Side-chain replacements in an antibody against a Rhizobium cupin

The target is a cupin domain-containing protein from an unclassified Rhizobium.

Target sequence: MKPTALLIVPSLLAVSVVHAESPSLSTLRSNELERIVKDRRVKSGPDEDRETYLSPDRKFETGVYSSGPIQEVITGPIGYANHELIYLLAGEITMTATDGTRTIVGPGQSVTIPKGWTGTFESGSYVKLYSIYYPDGLQP

Starting antibody Fv, numbered sequentially along each chain: VH: QVQLQESGPGLVKPSETLSLTCTVSGSTERFYDDHWVRQPPGKGLEGLGVINYVGEKAYNSALMSRVTISKDNSKSQVSLKMSSLTAADTAVYYCARKGRGSAFDVWGQGTTVTVSS VL: DIQMTQSPSSLSASLGDRVTISCSASQGIEFALNWYQQKPDGTVKLLIYYKSNLHSGVPSRFSGSGSGTDYTLTISSLQPEDIATYYCQQYGQYPFTFGGGTKLEIK

Co-folded model of the target and the binder:
């Protein structure tokens, strides 16, 4: 009775690990943010939307948005179309809910707008970092 | 420049279903609402409904049982269907796209629909 | 649905006149009020949004004001190209609804 060769170990674990490539990280460097904020301070030019990531299922999006002054009405019964986290980099945003509750967001602060929210969104020029969840996916 | 063009039949029979298509060109905006509006001869503008950029809809309550709005982003099209047509549905039909905070507000030139036997 | 009552239904004025058109909503709309111009050929263009904001490319002789339920469009000095029908529209609540229109003619 002899010990058998131990050279072949089933590679089932290796095969399962090798099937998927790791997706790349998406980065937003401080000099890009500084450029976008600086450009908005001159208060000229159109809005800028710099998407940094959209998941393959199109349900999760991140980016930087630079806006001129805006007054936007979000009306029922639909309301806000998605769930959005805003981190404000420059400017000031005032959101007044339909019940009259006012929320003011300044630089270094964040707000999350849930899908279905109704009210007004008012600001001068601003720059935001955003994260959006689309329950049904952003259509192409 | 953003342009909207309505298309569909000019003449439709009573009790049938109207199908109109609005083709949007020159737009790269991602935050918008699309509207259908009609104007009967010699009368004012009447909003029929709206579809937002994620496909959610709201309709004129007087018409909601007969009206359907849909979109096909791959063709840059917004569609209107209206069932159970009568002569009262004779009108010019417009589509319009409204950007975030009214940053833009663009109408098509309109298409005339006549409902007649 | 929110009813929009617009007055007058028609108006005749001379070149250079100040023209005022009124619009009343059946309930408060919190400044969510547009003014549209429809030319005789059927072309529709936005003039004023959010009660008083002048849309891009619109001459400064157009202005809007109001609050709550009562809103006004003003043309400070009537020009020949202002021959049109003017509509208010509320967008404070779906469905968005229009006033009955004001047909403006020049004497």
């Amino acid at each position: 009775m002899k010990p058998t060769a131990l050279l072949i170990v089933p590679s089932l674990l290796a095969v399962s690990v090798v099937h998927a490539e790791s997706p790349s990280l998406s980065t937003l460097r401080s000099n890009e943010l500084e450029r976008i904020v600086k450009d908005r301070r001159v208060k000229s030019g159109p809005d800028e939307d710099r998407e940094t990531y959209l998941s393959p299922d199109r349900k999760f999006e991140t980016g930087v948005y630079s806006s001129g002054p805006i007054q936007e009405v979000i009306t029922g019964p639909i309301g806000y179309a998605n769930h959005e986290l805003i981190y404000l980099l420059a400017g000031e945003i005032t959101m007044t809910a339909t019940d009259g509750t006012r929320t003011i967001v300044g630089p270094g602060q964040s707000v999350t707008i849930p899908k279905g929210w109704t009210g007004t969104f008012e600001s001068g020029s601003y720059v935001k970092l955003y994260s959006i969840y689309y329950p049904d996916g952003l259509q192409p | 420049q953003v342009q909207l063009q309505e298309s569909g039949p000019g003449l439709v029979k009573p009790s049938e279903t109207l199908s109109l298509t609005c083709t949007v060109s020159g737009s790269t905006e991602r935050f918008y609402d699309d509207h259908w509006v009609r104007q009967p001869p010699g009368k004012g503008l009447e909003g029929l409904g709206v579809i937002n950029y994620v496909g959610e809809k709201a309709y004129n309550s007087a018409l909601m049982s007969r009206v359907t709005i849909s979109k096909d982003n791959s063709k840059s099209q917004v569609s209107l269907k209206m069932s159970s047509l009568t002569a009262a549905d004779t009108a010019v039909y417009y589509c319009a796209r409204k950007g975030r905070g009214s940053a833009f507000d663009v109408w098509g030139q309109g298409t005339t629909v006549t409902v007649s036997s | 649905d929110i009813q929009m009552t617009q007055s007058p239904s028609s108006l005749s004025a001379s070149l250079g006149d100040r023209v005022t058109i009124s619009c009343s909503a059946s309930q408060g709309i919190e400044f969510a009020l547009n003014w549209y111009q429809q030319k005789p050929d059927g072309t529709v263009k936005l003039l004023i949004y959010y009660k008083s904001n002048l849309h891009s490319g619109v001459p400064s002789r157009f202005s809007g004001s109001g609050s709550g339920t009562d809103y006004t469009l003003t043309i400070s000095s009537l020009q020949p190209e202002d021959i049109a029908t003017y509509y208010c529209q509320q967008y404070g609540q779906y469905p968005f609804t229009f006033g009955g229109g004001t047909k403006l003619e020049i004497k």

All structures and binding effects here, however plausible, are computed predictions and have not been measured.

With light A32→L in CDR-L1, the first variant is predicted to grip the target far worse. Leucine lies against target V73, as alanine does, while heavy R100 loses its hydrogen bond to target Y126. The larger side chain may be hard to fit among its present neighbours, although the contacts do not establish this.

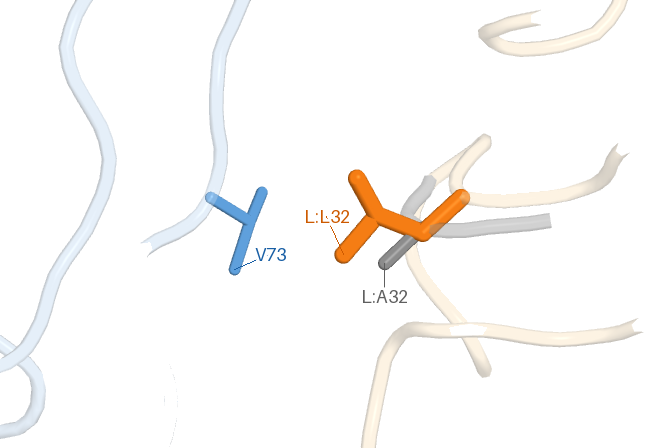
Light A32→L beside target V73, with the old side chain gray, the new one orange and the target blue. Each close-up shows one of several predicted models, with close polar atoms joined by dashes; the discussion ignores those that don't recur across predictions.

Carrying heavy E56→V, light Y50→K and light Y94→S, the binder is severely impaired in predicted binding. No reliable bound arrangement emerges. The original residues supply, respectively, a salt bridge to target K115, a ring against target Q71, V73 and E122, and a ring along the target loop from T75 to I78. The damage cannot be assigned to any one replacement.

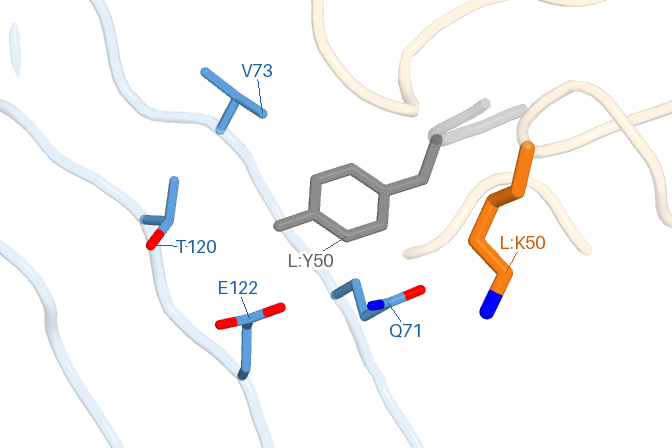
Light Y50→K with target Q71, V73, T120 and E122.

For light A32→L, Y50→N and Y94→F together, the prediction is no real difference. Leucine still meets target V73, asparagine only grazes target Q71, and phenylalanine rests on target P77. Light F31 gains contact with Q71 as light N53 loses its hydrogen bond there. The cost of leucine evidently depends on context, perhaps because shrinking light Y50 makes room. The starting design remains the best design so far.

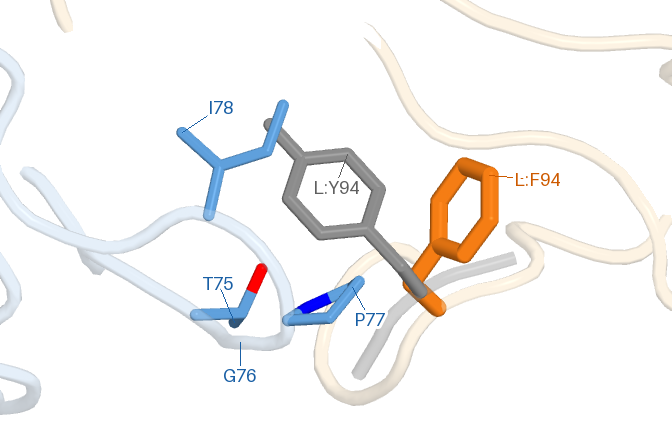
Light Y94→F with target T75, G76, P77 and I78.

With heavy R30→S, heavy R100→P and light Y50→F, the modelled grip is much weaker. The binder shifts, and the salt bridges from heavy R30 to target D49 and E61 and from heavy R100 to target E72 disappear. Proline instead meets target K2 and A5, while phenylalanine keeps the ring contacts but cannot hydrogen-bond to target E122. Removing two positive charges from acidic surroundings is a plausible cause, though neither is tested alone here.

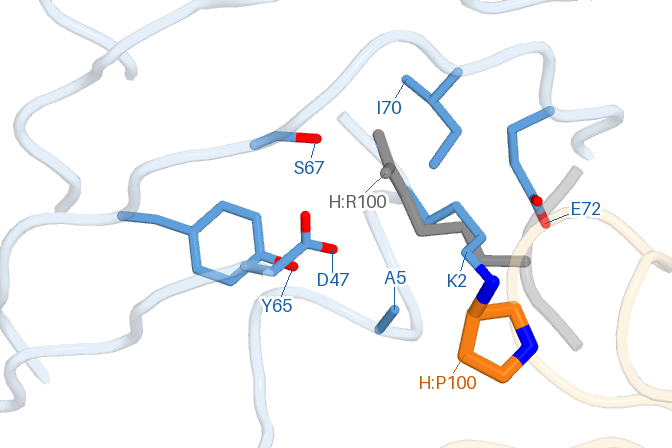
Heavy R100→P with target K2, A5, D47, Y65, I70 and E72.

Carrying heavy E56→V, light N53→G and light G92→F, the binder is expected to bind less well. Valine still touches target I78 but cannot pair with target K115, and glycine gives up the hydrogen bond to target Q71. Phenylalanine reaches target T98 and makes a backbone hydrogen bond with target G76, while heavy R100 loses its hold on target I70 and Y126. The gains apparently fail to cover the losses.

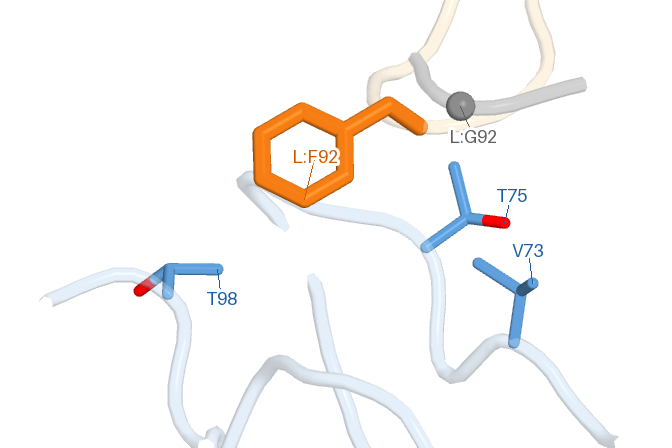
Light G92→F with target V73, T75 and T98.

For light G92→R in CDR-L3, the predicted effect is negligible. Glycine only brushes target V73 and T75, and arginine adds just a glancing contact with target T98. Its charge finds no partner, which may explain why it brings no benefit.

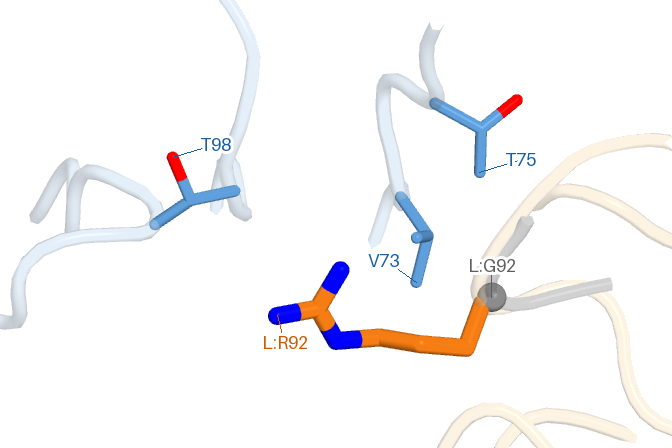
Light G92→R with target V73, T75 and T98.

With heavy F31→W, heavy Y53→F and light Q93→E, the binder is predicted to grip better. In CDR-H2, phenylalanine gives up tyrosine's hydrogen bond to target N82 but lies against both target A81 and L138, nonpolar partners that suit a plain ring. Tryptophan makes no lasting contact, and glutamate, like glutamine, merely skims target T75. Better nonpolar packing is one possible explanation, but the credit belongs to the group. All three are carried forward in the best design so far.

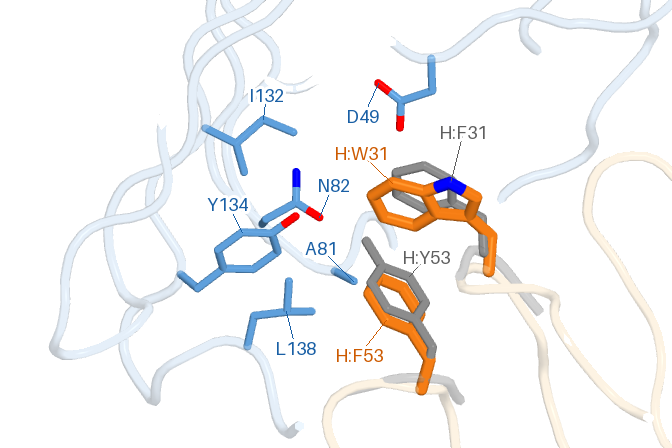
Heavy Y53→F and F31→W with target D49, A81, N82, Y134 and L138.

Carrying heavy R100→V in CDR-H3, the binder falls below the best design so far in predicted binding. In that design, arginine forms salt bridges with target D47 and E72, hydrogen-bonds to target Y65 and Y126, and leans on Y65 and target I70. Valine scarcely reaches E72, although the backbone of heavy G101 gains a hydrogen bond to it. This site appears to need arginine's length and charge.

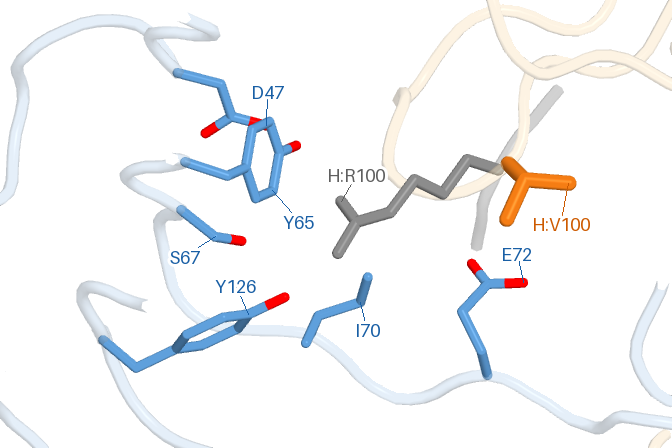
Heavy R100→V with target D47, Y65, I70, E72 and Y126.

For heavy A58→V in CDR-H2, the prediction is about the same binding. Both side chains sit against target P77 and I78, so the extra carbons find no new partner. Either small nonpolar residue seems adequate, and alanine stays.

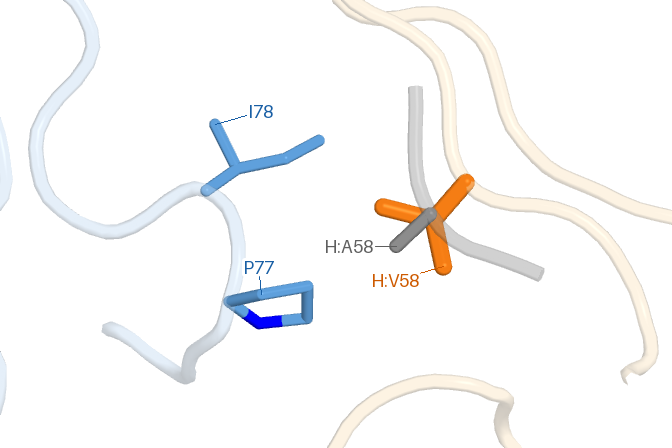
Heavy A58→V with target P77 and I78.

With light G92→H, the computed grip hardly changes. Histidine has only a faint contact with target T75, where glycine brushes both T75 and target V73. The position seems to lie at the rim of the interface.

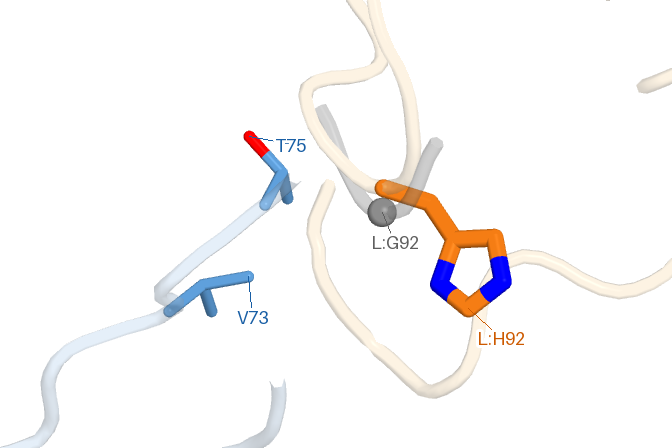
Light G92→H with target V73 and T75.

Carrying light F96→R in CDR-L3, the binder is essentially unchanged in predicted binding. Phenylalanine rests on target T75, whereas arginine has no steady partner on the target. Heavy R100 loses its salt bridge to target E72, but the backbone of heavy G101 bonds to E72 and heavy N73 bonds to the backbone of target P140. These shifts may offset one another, and phenylalanine is kept.

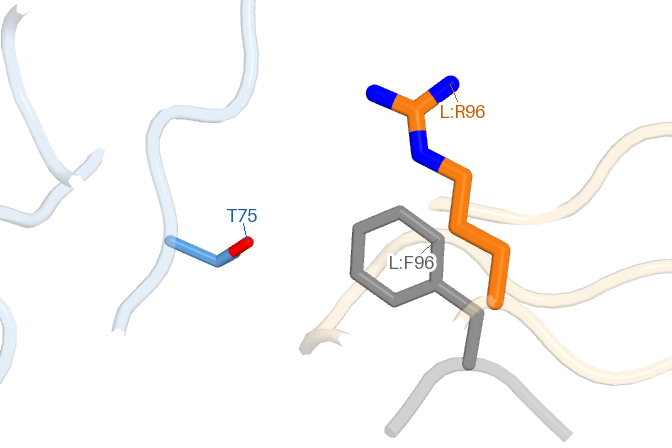
Light F96→R with target T75.

For light Y94→N, also in CDR-L3, the prediction is weaker binding. Tyrosine covers target T75, G76 and P77, while asparagine offers only a backbone hydrogen bond to G76. Since phenylalanine appears here in an earlier variant with no net loss, the ring probably matters more than the hydroxyl. A flat aromatic face suits a loop of glycine and proline.

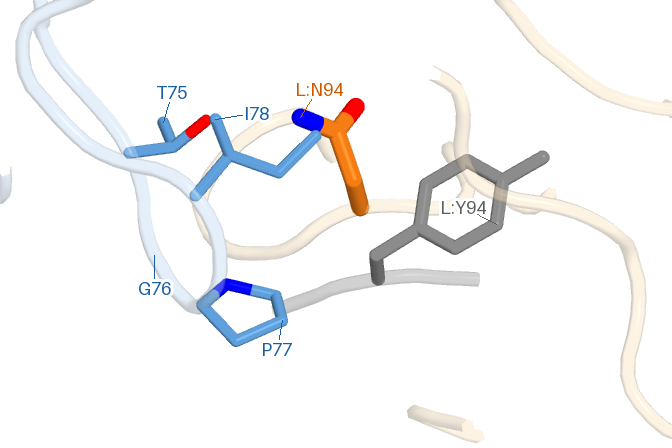
Light Y94→N with target T75, G76, P77 and I78, the old binder laid onto the new pose.

With light G92→R, now on the best design so far, the modelled grip is about the same. Arginine passes lightly over target V73, T75, T98 and T120 without a firm interaction. Its longer reach again seems to add little, and glycine remains.

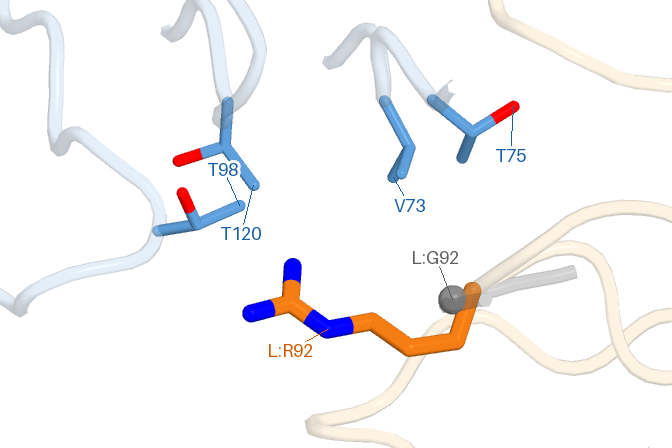
Light G92→R with target V73, T75, T98 and T120.

Carrying heavy R30→I in CDR-H1, the binder is impaired in predicted binding. Arginine bridges target D49 and E61, whereas isoleucine only grazes D49. A nonpolar side chain cannot pair with these carboxylates, so the lost salt bridges are the likely cause.

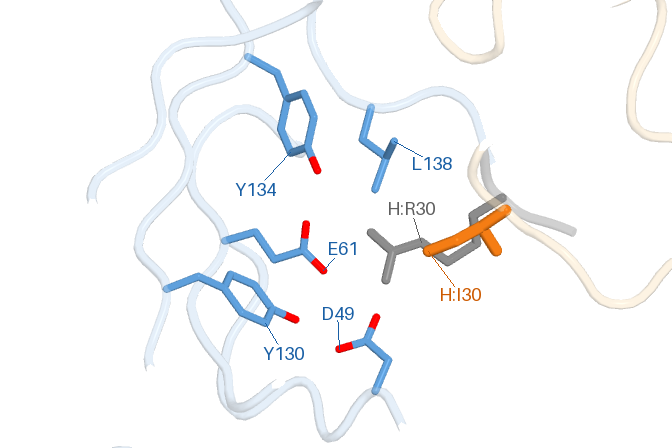
Heavy R30→I with target D49, E61, Y130, Y134 and L138.

For heavy E56→D in CDR-H2, the prediction is stronger binding. Aspartate keeps the contact with target I78 and the salt bridge to target K115, and heavy K71 in the framework gains a hydrogen bond to target Q139. The shorter acid may let this region settle more closely. It also lies near the like charge of target D136, so the contacts explain the gain only in part. The replacement is kept.

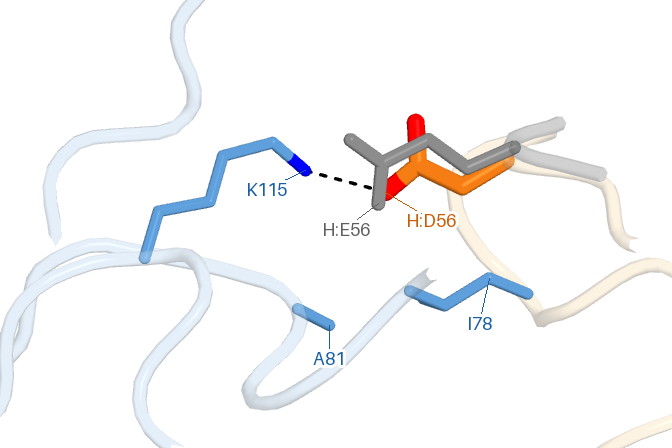
Heavy E56→D with target I78, A81 and K115.

The best design overall carries heavy F31→W, Y53→F and E56→D with light Q93→E, and is predicted to bind far better than the starting design.

Final sequence: VH: QVQLQESGPGLVKPSETLSLTCTVSGSTERWYDDHWVRQPPGKGLEGLGVINFVGDKAYNSALMSRVTISKDNSKSQVSLKMSSLTAADTAVYYCARKGRGSAFDVWGQGTTVTVSS VL: DIQMTQSPSSLSASLGDRVTISCSASQGIEFALNWYQQKPDGTVKLLIYYKSNLHSGVPSRFSGSGSGTDYTLTISSLQPEDIATYYCQQYGEYPFTFGGGTKLEIK

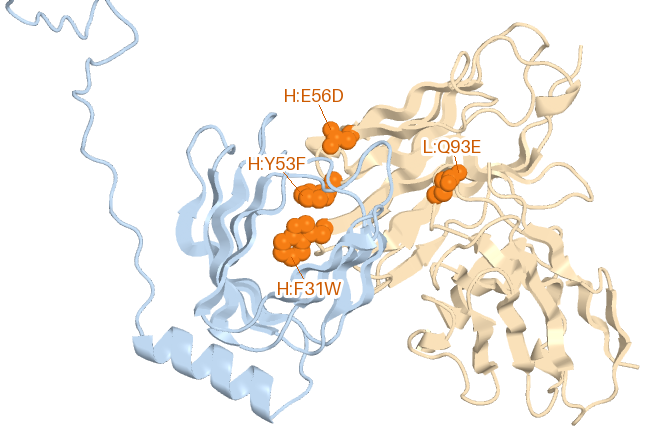
The final complex, with the target pale blue, the binder pale orange and side chains that differ from the start as orange spheres.

Against this target, the predictions favor long, positive side chains at heavy 30 and 100. In the final model, heavy R30 pairs with target D49 and E61, and heavy R100 pairs with target D47 while bonding to target Y65 and Y126. Heavy 56 is best served by an acid facing target K115, with aspartate preferred to glutamate.

Around these charges, the predictions favor nonpolar cover: heavy F53 on target A81 and L138, a small residue at heavy 58 on target P77 and I78, and an aromatic ring at light 94 on P77. Heavy W31 meets target Y65 in the final model, though its own contribution is untested. Light A32, Y50 and Y91 gather around target V73, while enlarging light 92 offers no predicted gain. The changes to avoid are swapping either arginine for an uncharged residue, removing the ring at light 94, and placing leucine at light 32 with its neighbours unchanged.